An isoleucine in a helix, flanked by an aspartate and a second isoleucine, marks the site considered here on TVG0793261, a protein from Thermoplasma volcanium. The binder is a nanobody of 123 residues. Every structure and every effect on binding described below is computed, and none is measured.

Target sequence: MLRKRYIVVYSETPELLSDALFRKFRCKTKFRKENFIIVLASQFNKDKVINYINSEIIGSRTLVTSGTMRKCKAYINDIIGEDETDFEKRSREIEIRNTNQKR

Starting nanobody: QVQLQESGGGLVQAGGSLRLSCTASGRTSSIRITGWFRQAPGKDREFVAAILWKIGITDNAGSVKGRFTISRDNAKNTVYLQMNSLKPEDTAVYYCAALLRYSRLSNFPGDYWGQGTQVTVSS

Predicted complex (target, then binder):
Amino acid sequence: MLRKRYIVVYSETPELLSDALFRKFRCKTKFRKENFIIVLASQFNKDKVINYINSEIIGSRTLVTSGTMRKCKAYINDIIGEDETDFEKRSREIEIRNTNQKR
Amino acid sequence: QVQLQESGGGLVQAGGSLRLSCTASGRTSSIRITGWFRQAPGKDREFVAAILWKIGITDNAGSVKGRFTISRDNAKNTVYLQMNSLKPEDTAVYYCAALLRYSRLSNFPGDYWGQGTQVTVSS
Repeated sequence: MLRKRYIVVYSETPELLSDALFRKFRCKTKFRKENFIIVLASQFNKDKVINYINSEIIGSRTLVTSGTMRKCKAYINDIIGEDETDFEKRSREIEIRNTNQKR
Repeated sequence: QVQLQESGGGLVQAGGSLRLSCTASGRTSSIRITGWFRQAPGKDREFVAAILWKIGITDNAGSVKGRFTISRDNAKNTVYLQMNSLKPEDTAVYYCAALLRYSRLSNFPGDYWGQGTQVTVSS
């Protein structure tokens, strides 16, 4: 069975890299934050994609692969440090608070 | 709060090598980027090299690419700048800088700065 491989990539030019990977391998970029992107590959083309990134795209470097987006996003967030999305989560919780404590 | 201390500067002949060190103290776990800038007399301070602390990705200014290498020793909270094939135009005060948040490495905005170390390259 074909297994999905998510690749975390650092790039000085993430848009250029995303476009090149789509054109050459049909790899979709599933996530971007700052200089980091997560691209989706298959088990069969993963190594070719990694080699292409590391040898052909100046300023780009693969970091880790995983079978899940969750692990890839956690890896990126650990490197970046503090960019939490608590605001969106807190906004929904504020909506709940806003409605029930009135009487 | 972070303190940075540079060392390793000095006088060297053209073609020679020096290694600069920058040791961080204080809240070092908050550091995301450390790097080097330099300022020659009468010129603006310019970016030299930077390293992303957690994963070791680096960037160098074009003028020093291939000659200078930035590296780190996480156990010692120390960043190094290995300078090879030095030229008279590399003469400057070299400053270590640190940033406590993520940014692009090239010309990153430093939050904390060391006092600088003089590098003089004679012809």

Residues are numbered sequentially along each chain, without an antibody numbering scheme. The marker isoleucine is target I79, and the site also includes nearby strands and loops. Each mutant is compared with the template, the best design so far, which at first is the starting nanobody.

## Mutant 1: R32S

The binder bearing R32S is predicted to engage the target much less tightly than the template does. In the template, R32 of CDR1 hydrogen-bonds to the backbone of target I80. The mutant has no reliable pose, so its contacts cannot be read, but serine is probably too short to reach that backbone. Arginine stays.

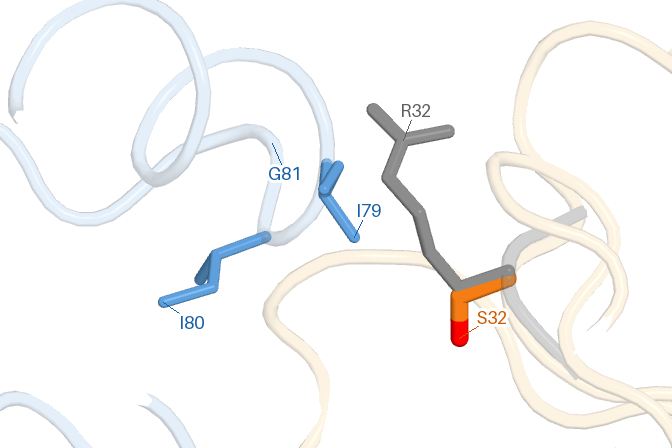
R32S is laid onto the template's pose near target I79, I80 and G81, with the old side chain gray, the new one orange and the target's residues blue. These views use one predicted model apiece and draw its polar contacts as dashes; the text follows the consensus of the predictions, so the two can differ.

## Mutant 2: I55N + R104S

With I55N + R104S, the binder is expected to bind less readily. I55 in CDR2 rests against target F36, L63 and I79, while R104 in CDR3 only grazes target N35. The mutant cannot be placed with confidence. A polar amide facing three hydrophobic side chains is the likelier problem, although the pair does not separate the two effects. Neither replacement is kept.

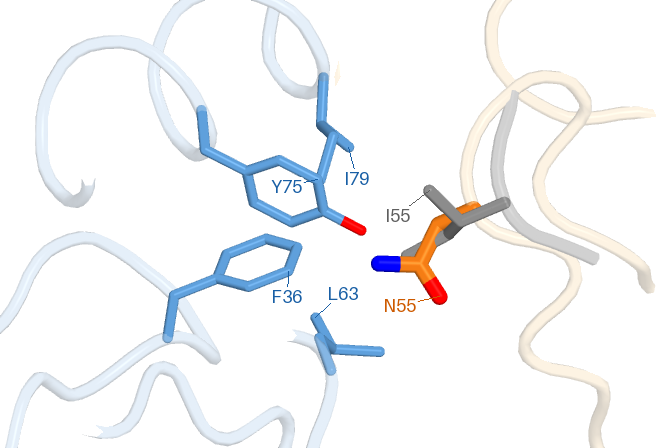
I55N is laid onto the template's pose beside target F36, L63, Y75 and I79.

## Mutant 3: L99R

For L99R, the predicted outcome is a large gain of affinity. Neither side chain at this CDR3 position makes a lasting contact with the target. The pose shifts, however: binder R32 now hydrogen-bonds to the backbone of target D78 and I79, and the backbone of binder I55 bonds to target R61. The benefit appears indirect, perhaps helped by added positive charge near an acidic surface. This mutant becomes the template.

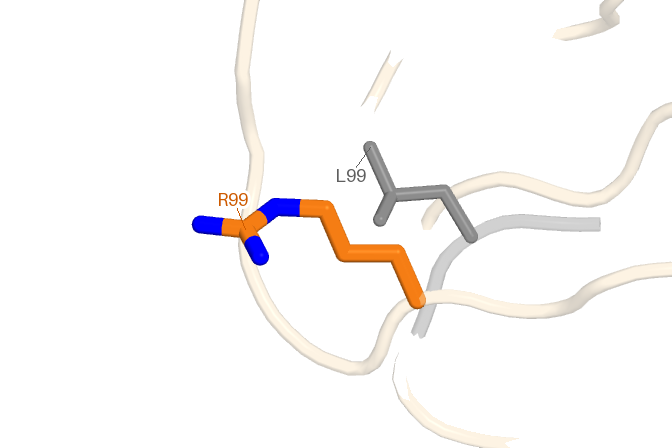
L99R is shown with no target residue close enough to be drawn.

## Mutant 4: R32Q + Y102L

When introduced into this binder, R32Q + Y102L is predicted to impair binding severely. R32 bonds to the target helix backbone and lies against I80 and G81. In CDR3, Y102 contacts target Y10, E34, N35, F36 and I80, hydrogen-bonds to N35, and forms a main-chain hydrogen bond with I80. Glutamine lacks arginine's charge and leucine lacks tyrosine's ring and hydroxyl, so either could explain why no dependable pose emerges. The template stands.

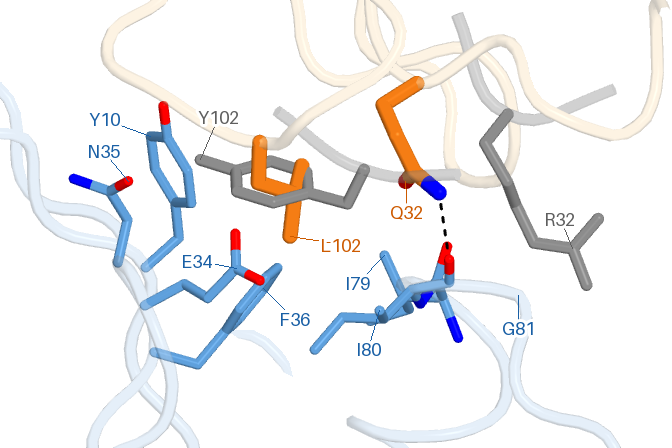
R32Q and Y102L are shown with target Y10, E34, N35, F36, I79, I80 and G81.

## Mutant 5: R32L + Y102W

Relative to the template, R32L + Y102W is predicted to bind far worse. L32 merely brushes target I79 and I80, and its side chain cannot form hydrogen bonds. W102 covers the same five target residues as tyrosine but loses the bonds to N35 and I80. The pose moves, and binder R101 loses its salt bridge to target E34 and its contact with I80. Covering the surface seems insufficient without the polar bonds. Both replacements are dropped.

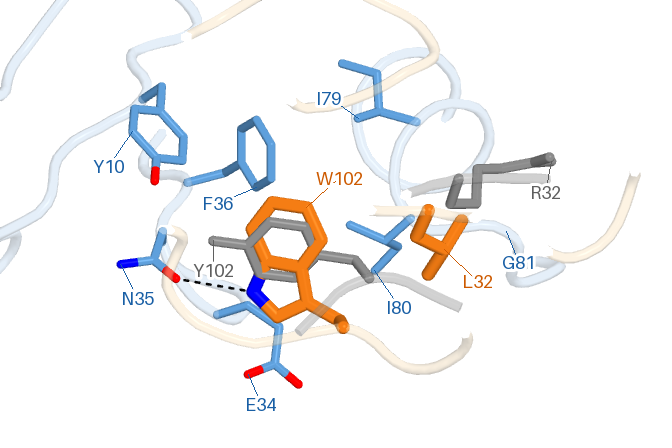
R32L and Y102W are shown among target Y10, E34, N35, F36, I79, I80 and G81.

## Mutant 6: I33V + I57L

The binder bearing I33V + I57L is modelled as engaging the target more tightly than the template does. Position 33 in CDR1 makes no persistent contact, and L57 in CDR2 lies against target Y10 as isoleucine did. Binder R32 gains a salt bridge to target D78, while binder I55 and Y102 lose touch with target F36 and Y10, respectively. The new bridge may explain the gain, but neither replacement can be credited alone. Both enter the template.

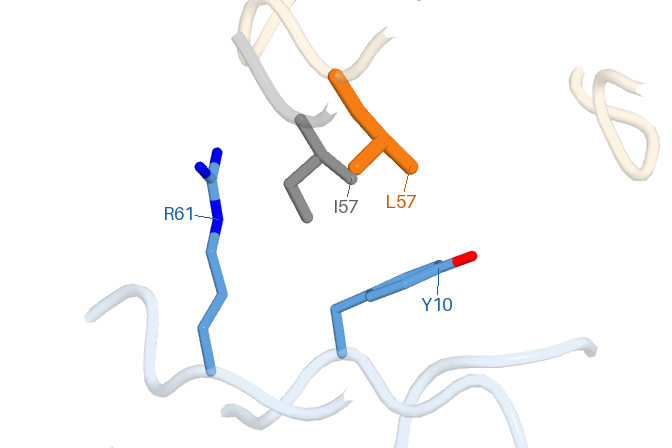
I57L is shown beside target Y10 and R61.

## Mutant 7: K54R + L100W

With K54R + L100W, the binder is expected to bind less readily. In CDR2, R54 preserves lysine's salt bridge to target D78 and its contact with I79. In CDR3, L100 lightly touches target I80, G81 and E84, whereas W100 settles against F87 in a shifted pose. The bulky ring may displace the binder, though an effect of R54 cannot be excluded. The template is unchanged.

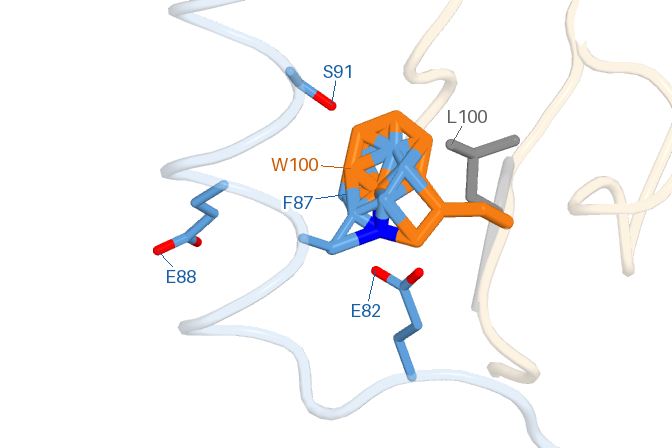
L100W is shown near target E82, F87, E88 and S91, with the old binder laid onto the new pose.

## Mutant 8: L57K

The prediction for L57K is a large loss of affinity. Lysine keeps the contact with target Y10 and adds a salt bridge to E12, but the pose shifts and binder L52 comes away from target I79. The new charge pair may draw CDR2 out of its hydrophobic seat, so a salt bridge must be judged by what else moves. Leucine stays.

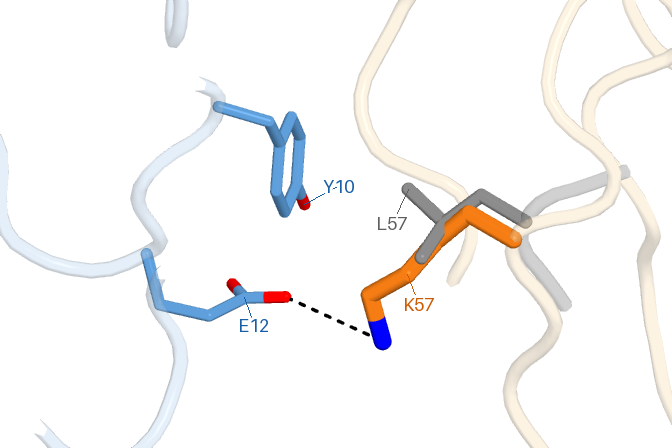
L57K is shown with target Y10 and E12.

## Mutant 9: R101Y + R104Y

Introducing R101Y + R104Y is predicted to impair binding greatly. In the template, R101 forms a salt bridge with target E34 and lies against I80 and D83, despite the like charge of nearby K33. R104 now pairs with target E12. Tyrosines can form neither salt bridge, which may be why the mutant finds no convincing pose. Neither replacement is adopted.

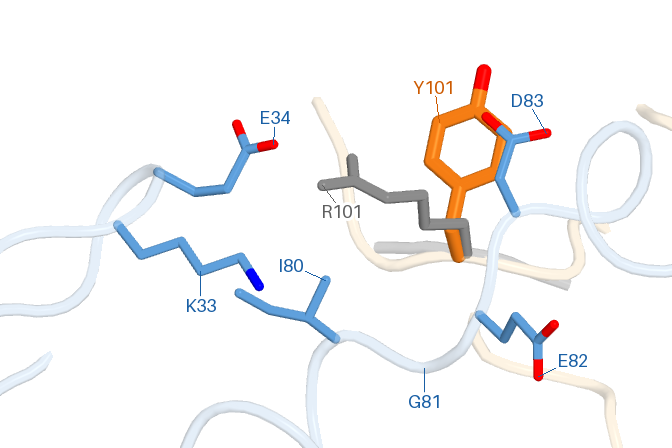
R101Y is laid onto the template's pose among target K33, E34 and I80 through D83.

## Mutant 10: W53L + R104G

Relative to the template, W53L + R104G is predicted to bind better. Position 53 in CDR2 has no stable target contact before or after, and G104 gives up the salt bridge to target E12. Binder I55 regains target F36 and binder R101 reaches G81, while binder R32 loses its bond to I79 and Y102 packs less against N35. The contacts offer no single explanation, but the E12 bridge appears dispensable. Both replacements join the template.

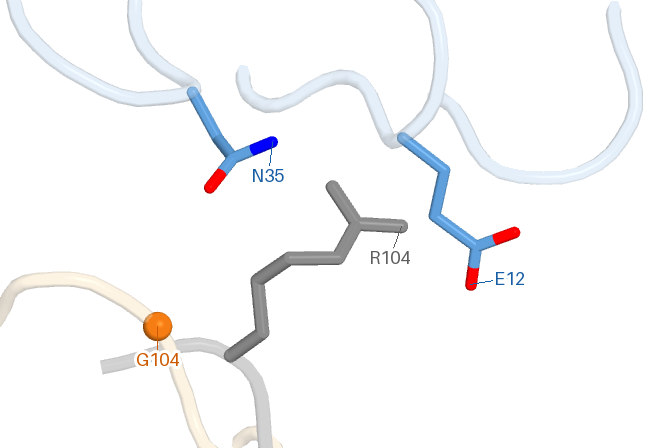
R104G is shown near target E12 and N35.

## Mutant 11: I55M + Y102N

The binder bearing I55M + Y102N is predicted to engage the target far less tightly than the template does, and its pose is uncertain. Methionine remains hydrophobic but lacks the branched shape that I55 presents to target F36, L63 and I79. Asparagine removes the ring that spans target E34, F36 and I80. The ring may be the greater loss, though the pair cannot establish this. The template is retained.

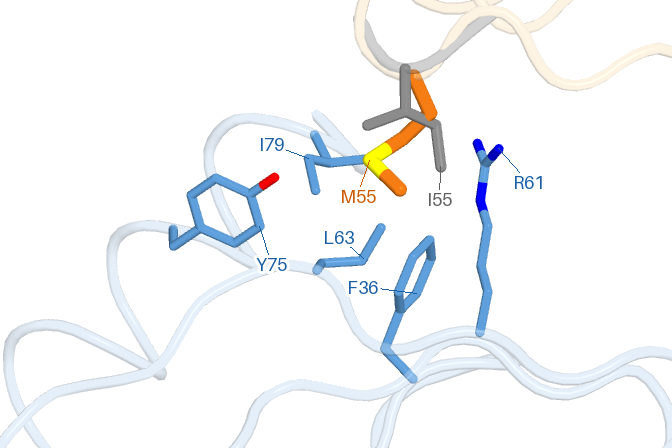
I55M is laid onto the template's pose beside target F36, R61, L63, Y75 and I79.

## Mutant 12: L52V + R99G

With L52V + R99G, the binder is expected to bind less readily. The shorter V52 in CDR2 hardly reaches target I79. R99 forms a salt bridge with target D83 in the current template, and glycine removes it. Binder R101 also loses contact with target G81, E82 and D83, although binder K54 gains Y75. Looser contact with both the helix and the acidic loop plausibly accounts for the result. Neither replacement is kept.

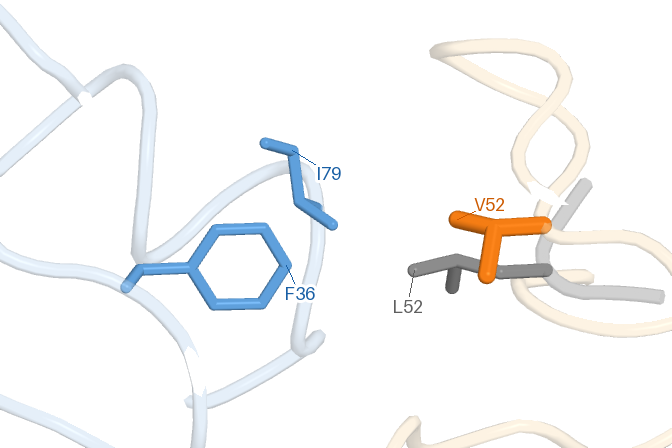
L52V is shown with target F36 and I79.

## Mutant 13: R99S + Y102L

For R99S + Y102L, the computed outcome is a large loss of affinity. S99 forfeits the bridge to target D83, and L102 retains only target F36, with neither of tyrosine's hydrogen bonds. In the altered pose, binder R32 trades its bonds to target D78 for one to the I80 backbone, and binder D59 approaches the like-charged target E12. The tyrosine seems to help position the whole binder, although it is not replaced alone. The template stands.

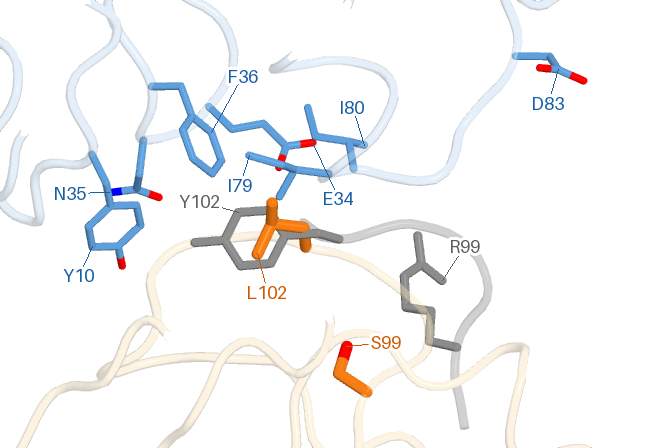
R99S and Y102L are shown with target Y10, E34, N35, F36, I79, I80 and D83.

## Mutant 14: I55T + R99A

When introduced into this binder, I55T + R99A is predicted to impair binding. T55 still meets target L63 and I79, but loses F36 and the backbone hydrogen bond to R61. A99 cannot pair with target D83. A smaller, more polar residue at the hydrophobic patch and a missing charge at the loop could each contribute. Both replacements are discarded.

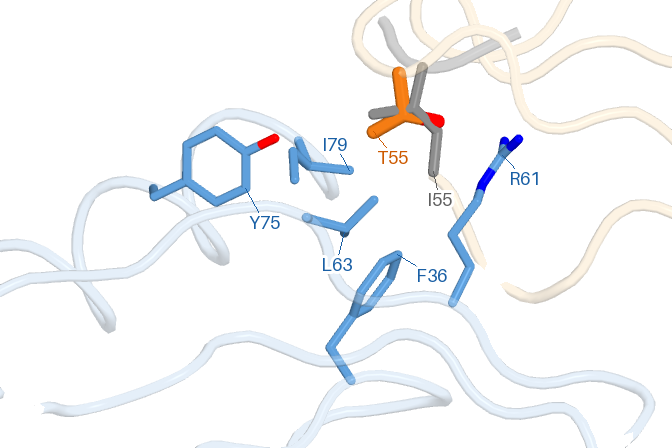
I55T is shown beside target F36, R61, L63, Y75 and I79.

## Mutant 15: I55V + L57N

Relative to the template, I55V + L57N is predicted to bind worse. V55 keeps target L63, I79 and the backbone bond to R61 but, like threonine, misses F36. N57 stays against target Y10 and adds a hydrogen bond to R61. Binder R101 exchanges packing against target G81 and E82 for a salt bridge to E82. The added polar bonds apparently do not repay the lost packing, and the template is unchanged.

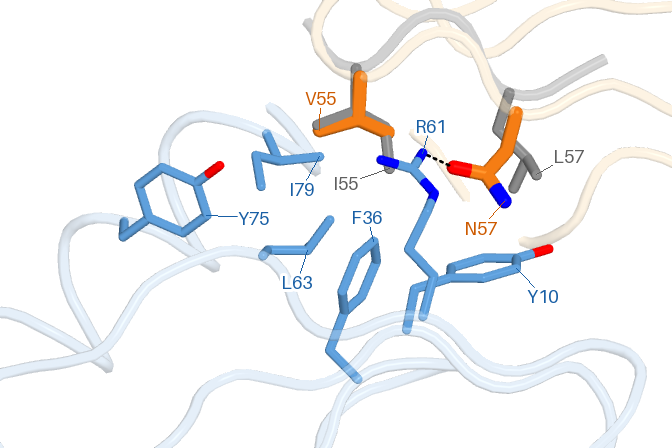
I55V and L57N are shown with target Y10, F36, R61, L63, Y75 and I79.

## Mutant 16: K54A

The binder bearing K54A is modelled as engaging the target less tightly than the template does. Alanine still touches target I79 but cannot form the salt bridge to D78. Because this replacement is made alone and other contacts hold, it gives fairly direct evidence that the charge pair contributes. Lysine stays.

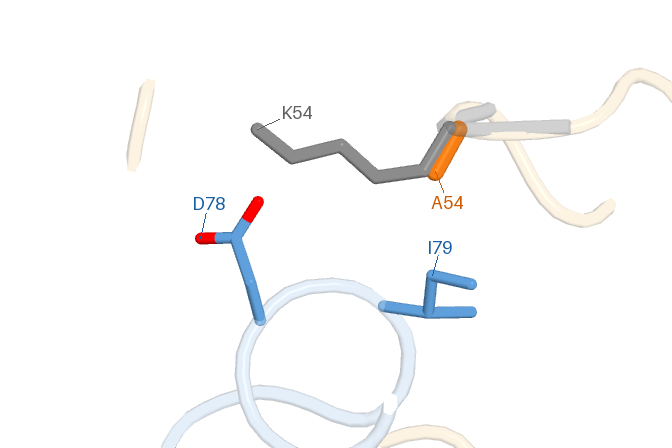
K54A is shown beside target D78 and I79.

## Mutant 17: L100H + R101F

With L100H + R101F, the binder is expected to bind less readily. H100 leaves target E84 for F87, the residue that tryptophan also found. F101 lies along target I80, E82, D83 and E84 and escapes repulsion from K33, but loses the salt bridge to E34. Binder R99 gains a bridge to target E84, apparently without making up the difference. Neither replacement is carried forward.

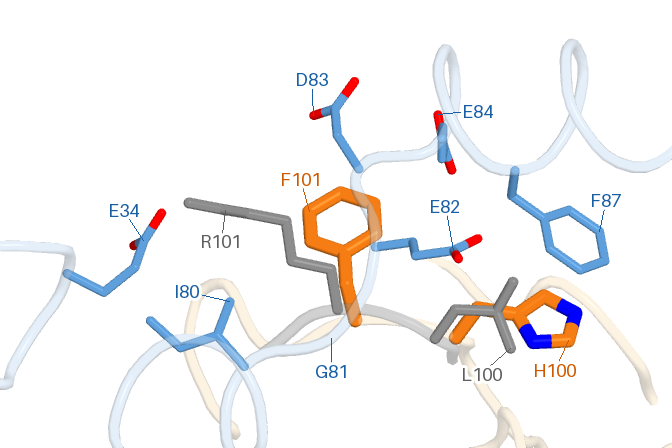
L100H and R101F are shown with target E34, I80 through E84, and F87.

## Mutant 18: L57W + R101M

The predicted outcome of L57W + R101M is a large loss of affinity. W57 extends its contacts from target Y10 to R61 and L63. M101 keeps target I80, E82 and D83 but loses G81 and the E34 bridge. The missing charge is a plausible cause, as in the other mutants at position 101, and tryptophan may also crowd the strands. The template is retained.

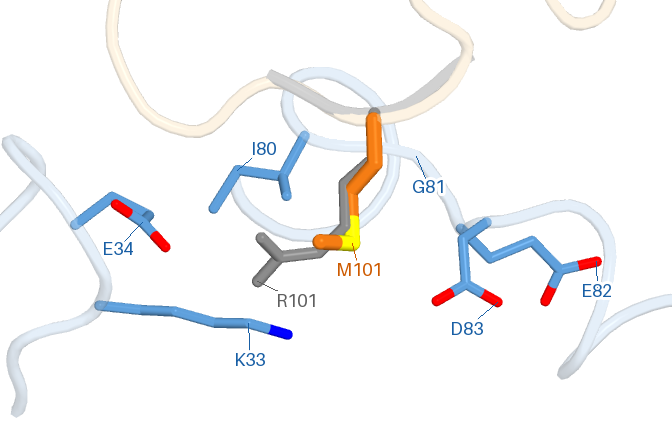
R101M is shown among target K33, E34 and I80 through D83.

## The resulting design

The best design is mutant 10, which carries I33V + W53L + I57L + L99R + R104G. Its interface is modelled with confidence, and it is predicted to bind far better than the starting nanobody.

Final nanobody: QVQLQESGGGLVQAGGSLRLSCTASGRTSSIRVTGWFRQAPGKDREFVAAILLKIGLTDNAGSVKGRFTISRDNAKNTVYLQMNSLKPEDTAVYYCAARLRYSGLSNFPGDYWGQGTQVTVSS

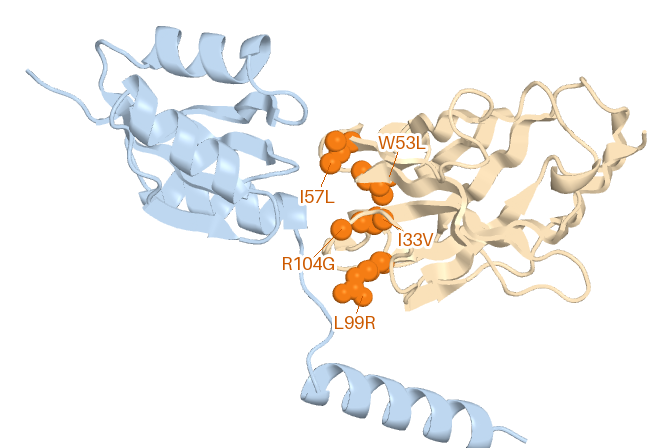
The whole final complex shows the target in pale blue, the binder in pale orange and the side chains that differ from the start as orange spheres.

The predictions favor a hydrophobic CDR2 surface supported by well-placed positive charges. Binder I55 spans target F36, L63 and I79, with L52 against target I79 and L57 against Y10. Smaller or polar residues at 52 and 55, and charged, polar or bulky ones at 57, appear only in mutants predicted to bind worse. In CDR3, tyrosine is favored at 102, where it combines broad packing with hydrogen bonds to target N35 and the I80 backbone.

The target's acidic residues call for long, basic side chains: binder R32 and K54 at target D78, binder R99 at D83, and binder R101 at E34. Single replacements support positions 32, 54 and 99, while the evidence for 52, 55, 101 and 102 comes from paired ones. Not every acid needs a partner. The predictions disfavor reaching for target E12 with a lysine at 57, tolerate losing the E12 bridge from 104, and give no support to rings at 100 that turn toward target F87.